User: The target is a putative Kazal-type serine protease inhibitor from Rhodnius prolixus.

Target sequence: MKLSTSLFSITLVAAFLTVYMFDFGNAQCDGVCTADYTPVCGKRRSSGELRTFGNSCALTRENQCSSGEKWVLLRQGKC

Starting nanobody, numbered sequentially along the chain: QVQLVESGGGLVQAGGSLRLSCAASGSTGPMYQMGWYRQAPGKQRDFLAVIDIDGDTYYADSVKGRFTISRDNAKNTAYLQMNSLKVEDTAVYYCAAIGTGPNAKVYWGQGTQVTVSS

Folding the sequences together gives this model.
């Protein structure tokens, strides 16, 4: 007795699509920034803490993926 | 190629108001963060205000209560409403924006002059 290839393929594709759609939001947090060093100085909103990020992607990733208070672009370059 | 163009600067009397605009072009979507900065002659560029893609804002203490940042994501444009202007607000005003994605960059506008006369 053979399992229907058409029905099996449809369910597998649907499962892959749902997994891809579910993981799409997490890809930005799991992604890597480019390796370029174009530093920016971030300022933490609540404390005023300064931090140098290796590039602006690193700053935006920290904001999007961390549960803490967000960082704002204070200036281009190191702090 | 992303470009930022500021507009709305000019000469205004102390106590007056101006509204600056910063339009981003060449991007396929809204900027992650847009902000305003200013530089008076002989001084470093100062942070003023920022608005992120979700509409959250943050202000420097020196302008809080007088300046309001806003954005229109459909137009990829940020605005700075400046009220109760003082002579000390005289500067070149710069827009900056951070794009999205793994190669996100900081983009700067050319600046627009604001002059406040007493």
């Amino acid at each position: 007795m053979k399992l229907s290839t058409s029905l099996f393929s449809i369910t597998l594709v649907a499962a892959f699509l749902t997994v891809y759609m579910f993981d799409f939001g997490n890809a930005q947090c799991d992604g890597v920034c480019t390796a370029d060093y174009t530093p920016v100085c971030g300022k933490r909103r609540s404390s005023g803490e300064l931090r140098t990020f290796g590039n602006s992607c690193a700053l935006t990733r920290e904001n999007q993926c961390s549960s803490g208070e967000k960082w704002v672009l204070l200036r281009q370059g190191k702090c | 190629q992303v470009q930022l163009v500021e507009s709305g600067g000019g000469l205004v009397q102390a106590g007056g108001s101006l509204r600056l605009s910063c339009a981003a072009s060449g991007s396929t979507g809204p900027m992650y963060q847009m902000g305003w900065y200013r530089q008076a002659p002989g001084k470093q560029r100062d942070f003023l205000a920022v608005i992120d893609i979700d509409g959250d804002t943050y202000y420097a203490d020196s302008v809080k209560g007088r300046f309001t940042i806003s954005r229109d994501n459909a137009k990829n444009t940020a605005y700075l409403q400046m009220n109760s202007l003082k002579v000390e607000d005289t500067a070149v005003y710069y827009c900056a924006a951070i794009g999205t994605g793994p190669n996100a960059k900081v983009y700067w506008g050319q600046g627009t002059q604001v002059t406040v006369s007493s």

Expert: All structures and binding effects here are computed predictions, not measurements.

User: What do N103Y and A104Y do in the binder's CDR3?

Expert: They are expected to enhance affinity, and become the baseline. Tyr103 rests against target Thr34, which Asn103 only grazed. Tyr104 keeps alanine's contacts with target Ser56 and Cys57, adding packing on Thr60 and a hydrogen bond to Gln64. Covering more of this helix may outweigh the loss of binder Pro102's backbone-to-backbone bond with target Thr34.

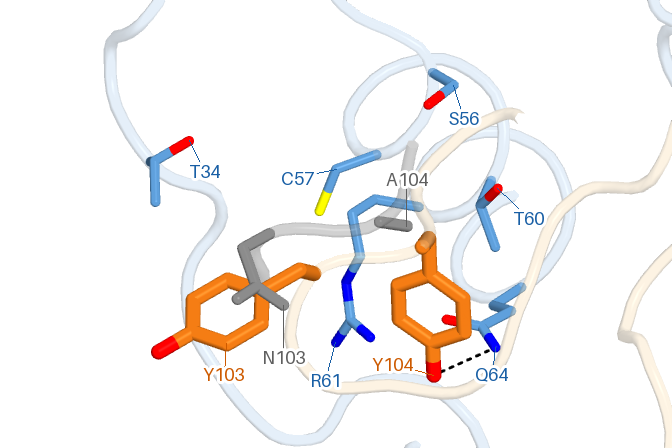
A104Y and N103Y near target Thr34, Thr60 and Gln64, with old side chains gray, new ones orange and target residues blue. Only one of the repeated predictions is pictured each time, with dashes for its possible hydrogen bonds; the text goes by what most predictions agree on, which may be fewer bonds.

User: What about V50F in CDR2 with I98N in CDR3?

Expert: The pair is predicted to bind far worse, with no reliable pose. Val50 sat against target Val72, and Ile98 lay loosely by Leu59, Thr60 and Leu73. Crowding by phenylalanine or a polar amide in greasy surroundings could be responsible.

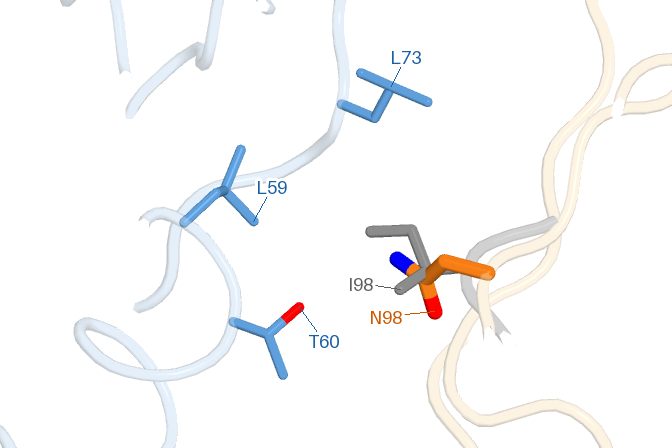
I98N near target Leu59, Thr60 and Leu73, with the variant overlaid on the earlier pose.

User: And D52Q with Y58E, both in CDR2?

Expert: This variant underperforms in silico. Gln52 touches target Lys70 but lacks aspartate's salt bridge to it. Glu58 still meets target Arg45 and Val72, though perhaps less favorably than a broad ring.

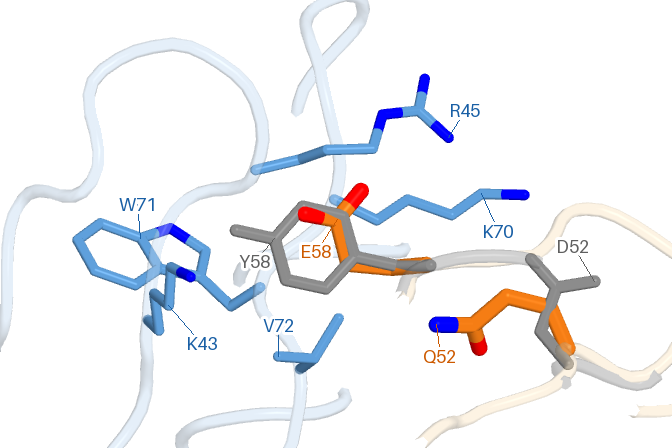
Y58E and D52Q beside target Arg45, Lys70 and Val72.

User: How do Q33L in CDR1 and D56A in CDR2 fare?

Expert: By the model, binding becomes much less likely, and no dependable pose emerges. Leucine cannot make Gln33's hydrogen bond to the target's Leu73 backbone, and alanine removes a negative charge near target Arg45. Their separate effects are unknown.

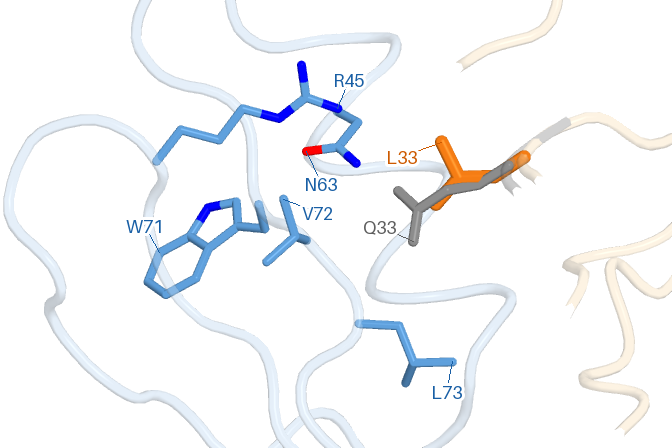
Q33L near target Trp71, Val72 and Leu73.

User: What does D52N do alone?

Expert: It is expected to reduce affinity. The salt bridge to target Lys70 disappears, Asn52 finds no stable partner, and binder Gln33 loses its bond to target Leu73. Since the shape barely changes, charge probably helps in this baseline.

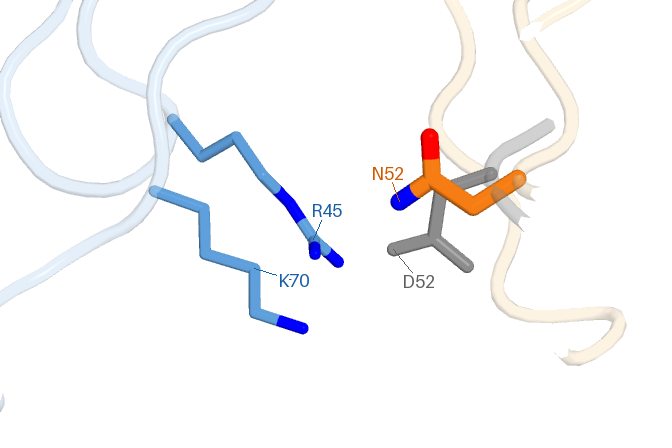
D52N with target Arg45 and Lys70.

User: And V106L in CDR3?

Expert: It outperforms the baseline in silico and replaces it. Leu106 retains valine's packing on target Leu73, and its backbone now hydrogen-bonds to target Ser56. Binder Ile98 also settles against Ser56, although Phe47 leaves target Val72. The longer side chain may seat the loop more snugly.

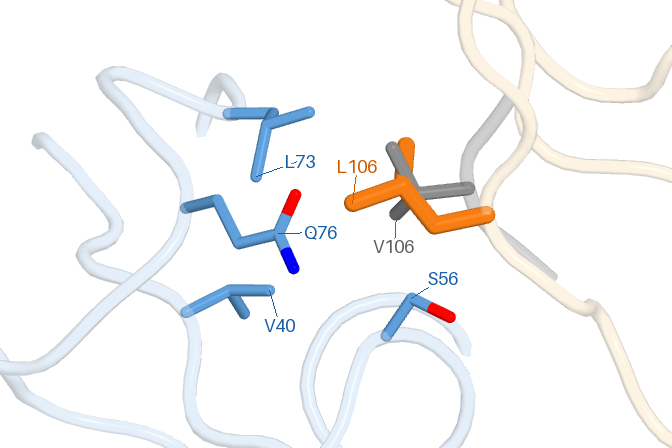
V106L among target Val40, Ser56, Leu73 and Gln76.

User: What happens with Q33L, Y103S and Y104A?

Expert: Predicted binding is worse. Ser103 only brushes target Thr34, and Ala104 gives up tyrosine's contacts with target Thr60 and Gln64. Residue 33 has little contact before or after, so the missing rings are the likelier cause.

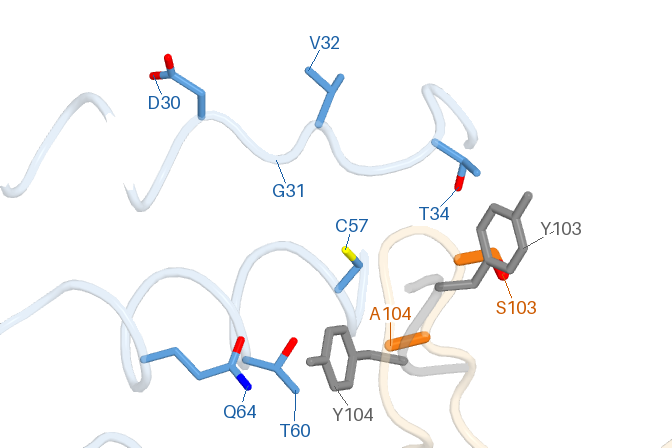
Y104A and Y103S near target Thr34, Cys57, Thr60 and Gln64.

User: How about P102V in CDR3?

Expert: The model makes this variant less likely to bind. Both residues merely skim target Val32 and Cys57, so contacts don't explain it. Proline's rigidity may help shape the loop.

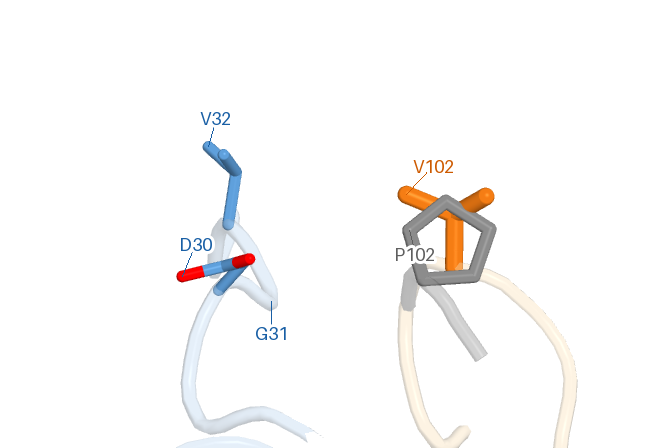
P102V beside target Asp30, Gly31 and Val32.

User: And K105T with L106T?

Expert: Together they are expected to reduce affinity. Residue 105 stays marginal to target Ser56. Thr106 adds a hydrogen bond to that serine but loses leucine's packing on target Leu73. That hydrophobic contact seems to matter more than the new bond and gains elsewhere.

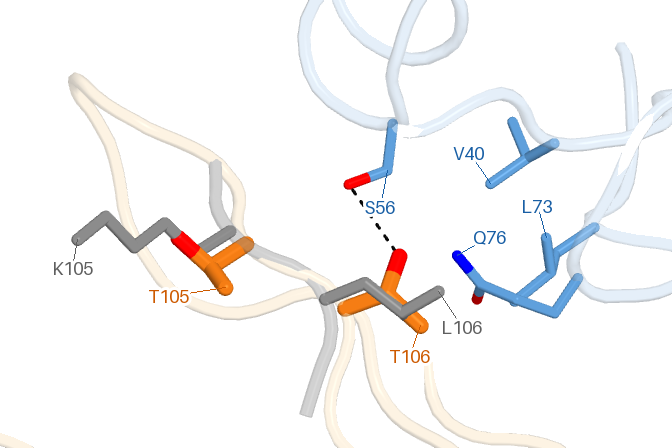
L106T and K105T near target Ser56 and Leu73.

User: What of Y32M in CDR1 with Y58F?

Expert: Predicted affinity is about the same, so the baseline stays. Met32 lies on target Thr60 as tyrosine did. Phe58 keeps target Arg45 and Val72 and adds Lys43, suggesting that the hydroxyl is dispensable.

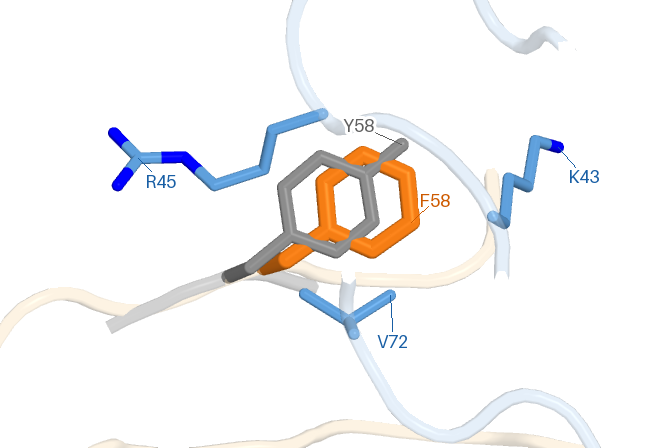
Y58F against target Lys43, Arg45 and Val72.

User: What do D52Q, D54N and L106F do together?

Expert: They underperform by a wide margin in silico. The CDR2 edits remove two negative charges near target Lys70, and the salt bridge with them. Phe106 packs on target Ser56 and Leu73 but loses the backbone hydrogen bond, while binder Tyr103 shifts from target Thr34 to Val32. The larger ring may displace CDR3, though no edit is isolated.

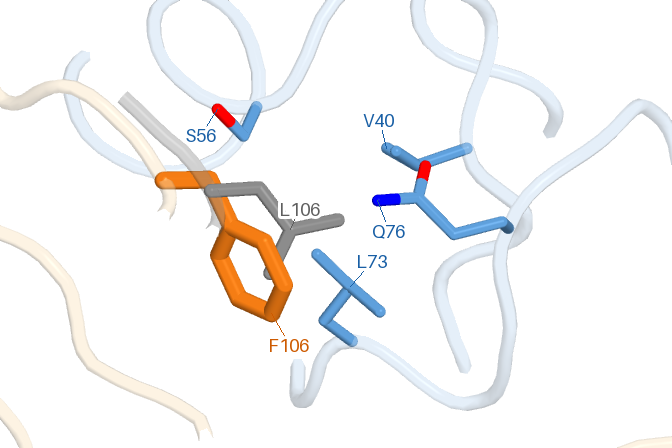
L106F among target Val40, Ser56, Leu73 and Gln76.

User: And D52E?

Expert: Expected affinity hardly changes, and the edit is not kept. Glu52 only grazes target Lys70, giving up the salt bridge, but binder Asp56 pairs with target Arg45 and Phe47 returns to target Val72. These gains may compensate.

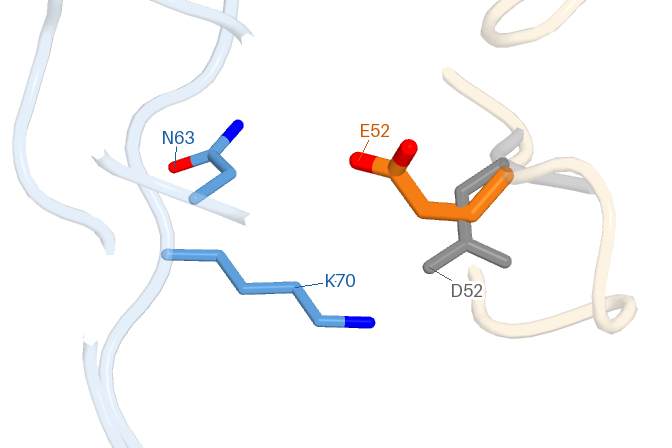
D52E with target Asn63 and Lys70.

User: How do Y32N, Q33A and Y58W fare?

Expert: The trio is predicted to bind worse, and in a different pose. Asn32 leaves target Thr60 to bond with the Leu73 backbone, Ala33 meets target Leu74, and Trp58 trades target Arg45 and Val72 for Lys43, Leu50 and Leu74. With the whole binder moved, no single cause stands out.

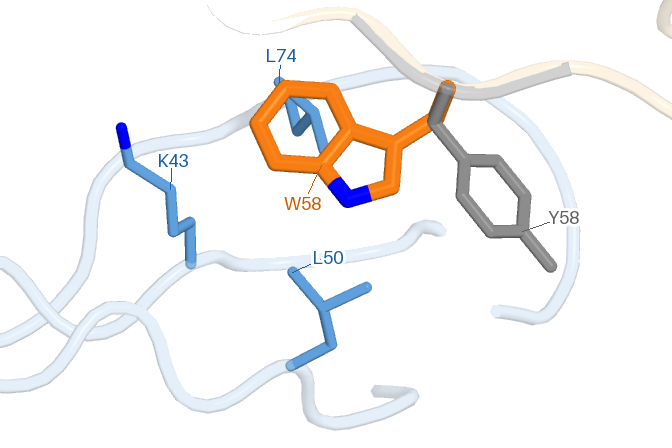
Y58W near target Lys43, Leu50 and Leu74, with the old binder overlaid on the new pose.

User: What about Y32T alone?

Expert: It performs much like the baseline in silico, and is not adopted. Thr32 mostly loses tyrosine's packing on target Thr60, while binder Asp52 gains a salt bridge to target Arg45. A ring at 32 appears unnecessary.

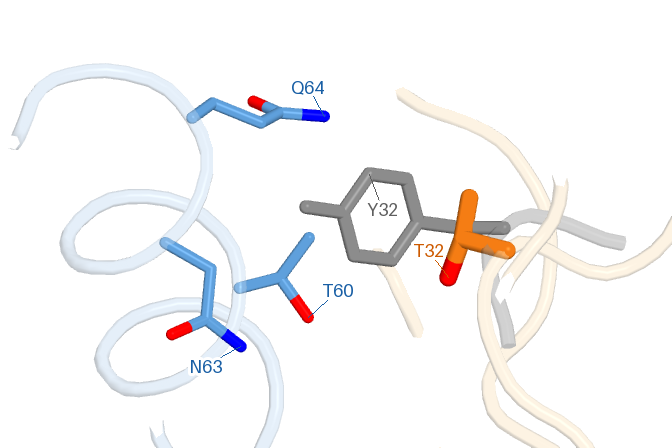
Y32T near target Thr60, Asn63 and Gln64.

User: And Y104V with L106I?

Expert: This pair is far less likely to bind, by the model, and has no trustworthy pose. Valine lacks tyrosine's reach toward target Thr60 and Gln64. Both new residues also branch close to the backbone, which might disturb the loop's hydrogen bonds to target Ser56.

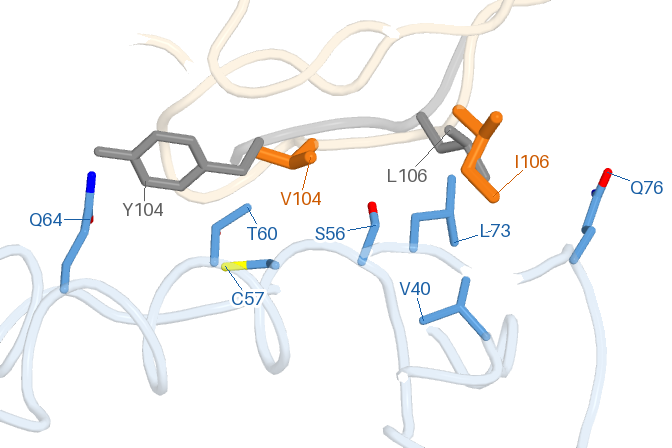
Y104V and L106I near target Ser56, Thr60, Gln64 and Leu73.

User: What do D52S, Y103W and Y104F do?

Expert: They are expected to enhance affinity, and form the new baseline. Trp103 covers target Cys33 as well as Thr34. Phe104 loses the hydrogen bond to target Gln64 but packs along Cys57, Thr60, Arg61 and Gln64, and binder Pro102's backbone bonds to Arg61. Ser52 has no lasting contact, while binder Asp56 pairs with target Arg45. The Lys70 bridge thus seems dispensable here, though the edits share the credit.

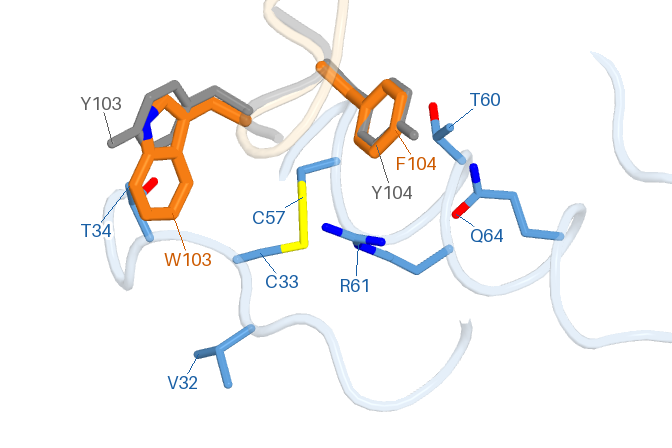
Y104F and Y103W against target Cys33, Thr34, Cys57, Thr60, Arg61 and Gln64.

User: How about D56R with F104D?

Expert: Predicted binding is far worse, and the pose cannot be placed with confidence. Arg56 puts a positive charge where aspartate paired with target Arg45. Asp104 replaces the ring on the target's helix with a small charged group. Either could be damaging.

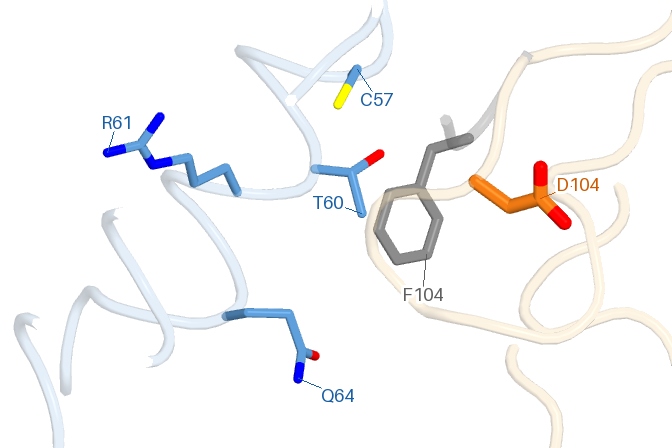
F104D near target Cys57, Thr60, Arg61 and Gln64.

User: And W103Y?

Expert: It is predicted to bind about equally well, so Trp103 stays. Tyrosine keeps target Thr34 and loses Cys33. This suggests that the earlier gain owed more to Y104F or D52S than to tryptophan.

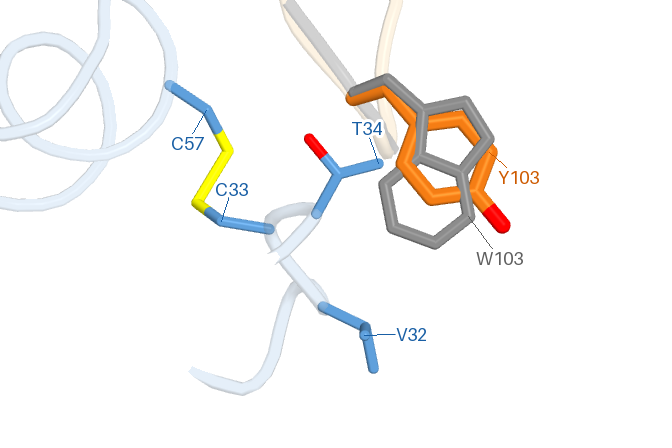
W103Y beside target Val32, Cys33, Thr34 and Cys57.

User: Which design is best overall?

Expert: The baseline carrying D52S, N103W, A104F and V106L, which is predicted to bind far better than the start, with a confidently modelled interface.

Its sequence is: QVQLVESGGGLVQAGGSLRLSCAASGSTGPMYQMGWYRQAPGKQRDFLAVISIDGDTYYADSVKGRFTISRDNAKNTAYLQMNSLKVEDTAVYYCAAIGTGPWFKLYWGQGTQVTVSS

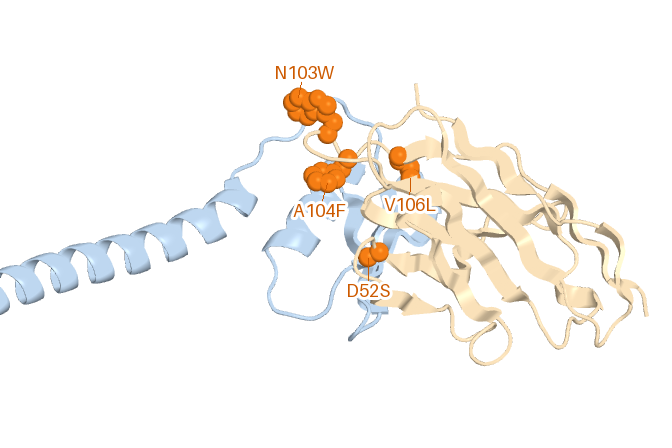
The final complex, with the target pale blue, the binder pale orange and side chains that differ from the start as orange spheres.

User: What does this target want from a binder?

Expert: The predictions favor a CDR3 rich in rings: phenylalanine or tyrosine at 104 along the target's Cys57 to Gln64 helix, and tryptophan or tyrosine at 103 over target Thr34. They favor proline at 102 and leucine at 106, which packs on target Leu73. The backbones of 104 and 106 both bond to target Ser56.

Framework Tyr37, Phe47 and Trp108, never varied here, hold the target strand from Val72 to Gln76. In CDR2, the predictions favor Asp56 facing target Arg45, and tyrosine or phenylalanine at 58 over Arg45 and Val72. Position 32 tolerates methionine or threonine. Position 52 depends on context: glutamate is tolerated, and serine works alongside Trp103 and Phe104.

The predictions argue against valine at 102 and asparagine at 52. On evidence from combined edits only, they also disfavor glutamine at 52, small or charged residues at 104, threonine, isoleucine or phenylalanine at 106, and removing or reversing the charge at 56.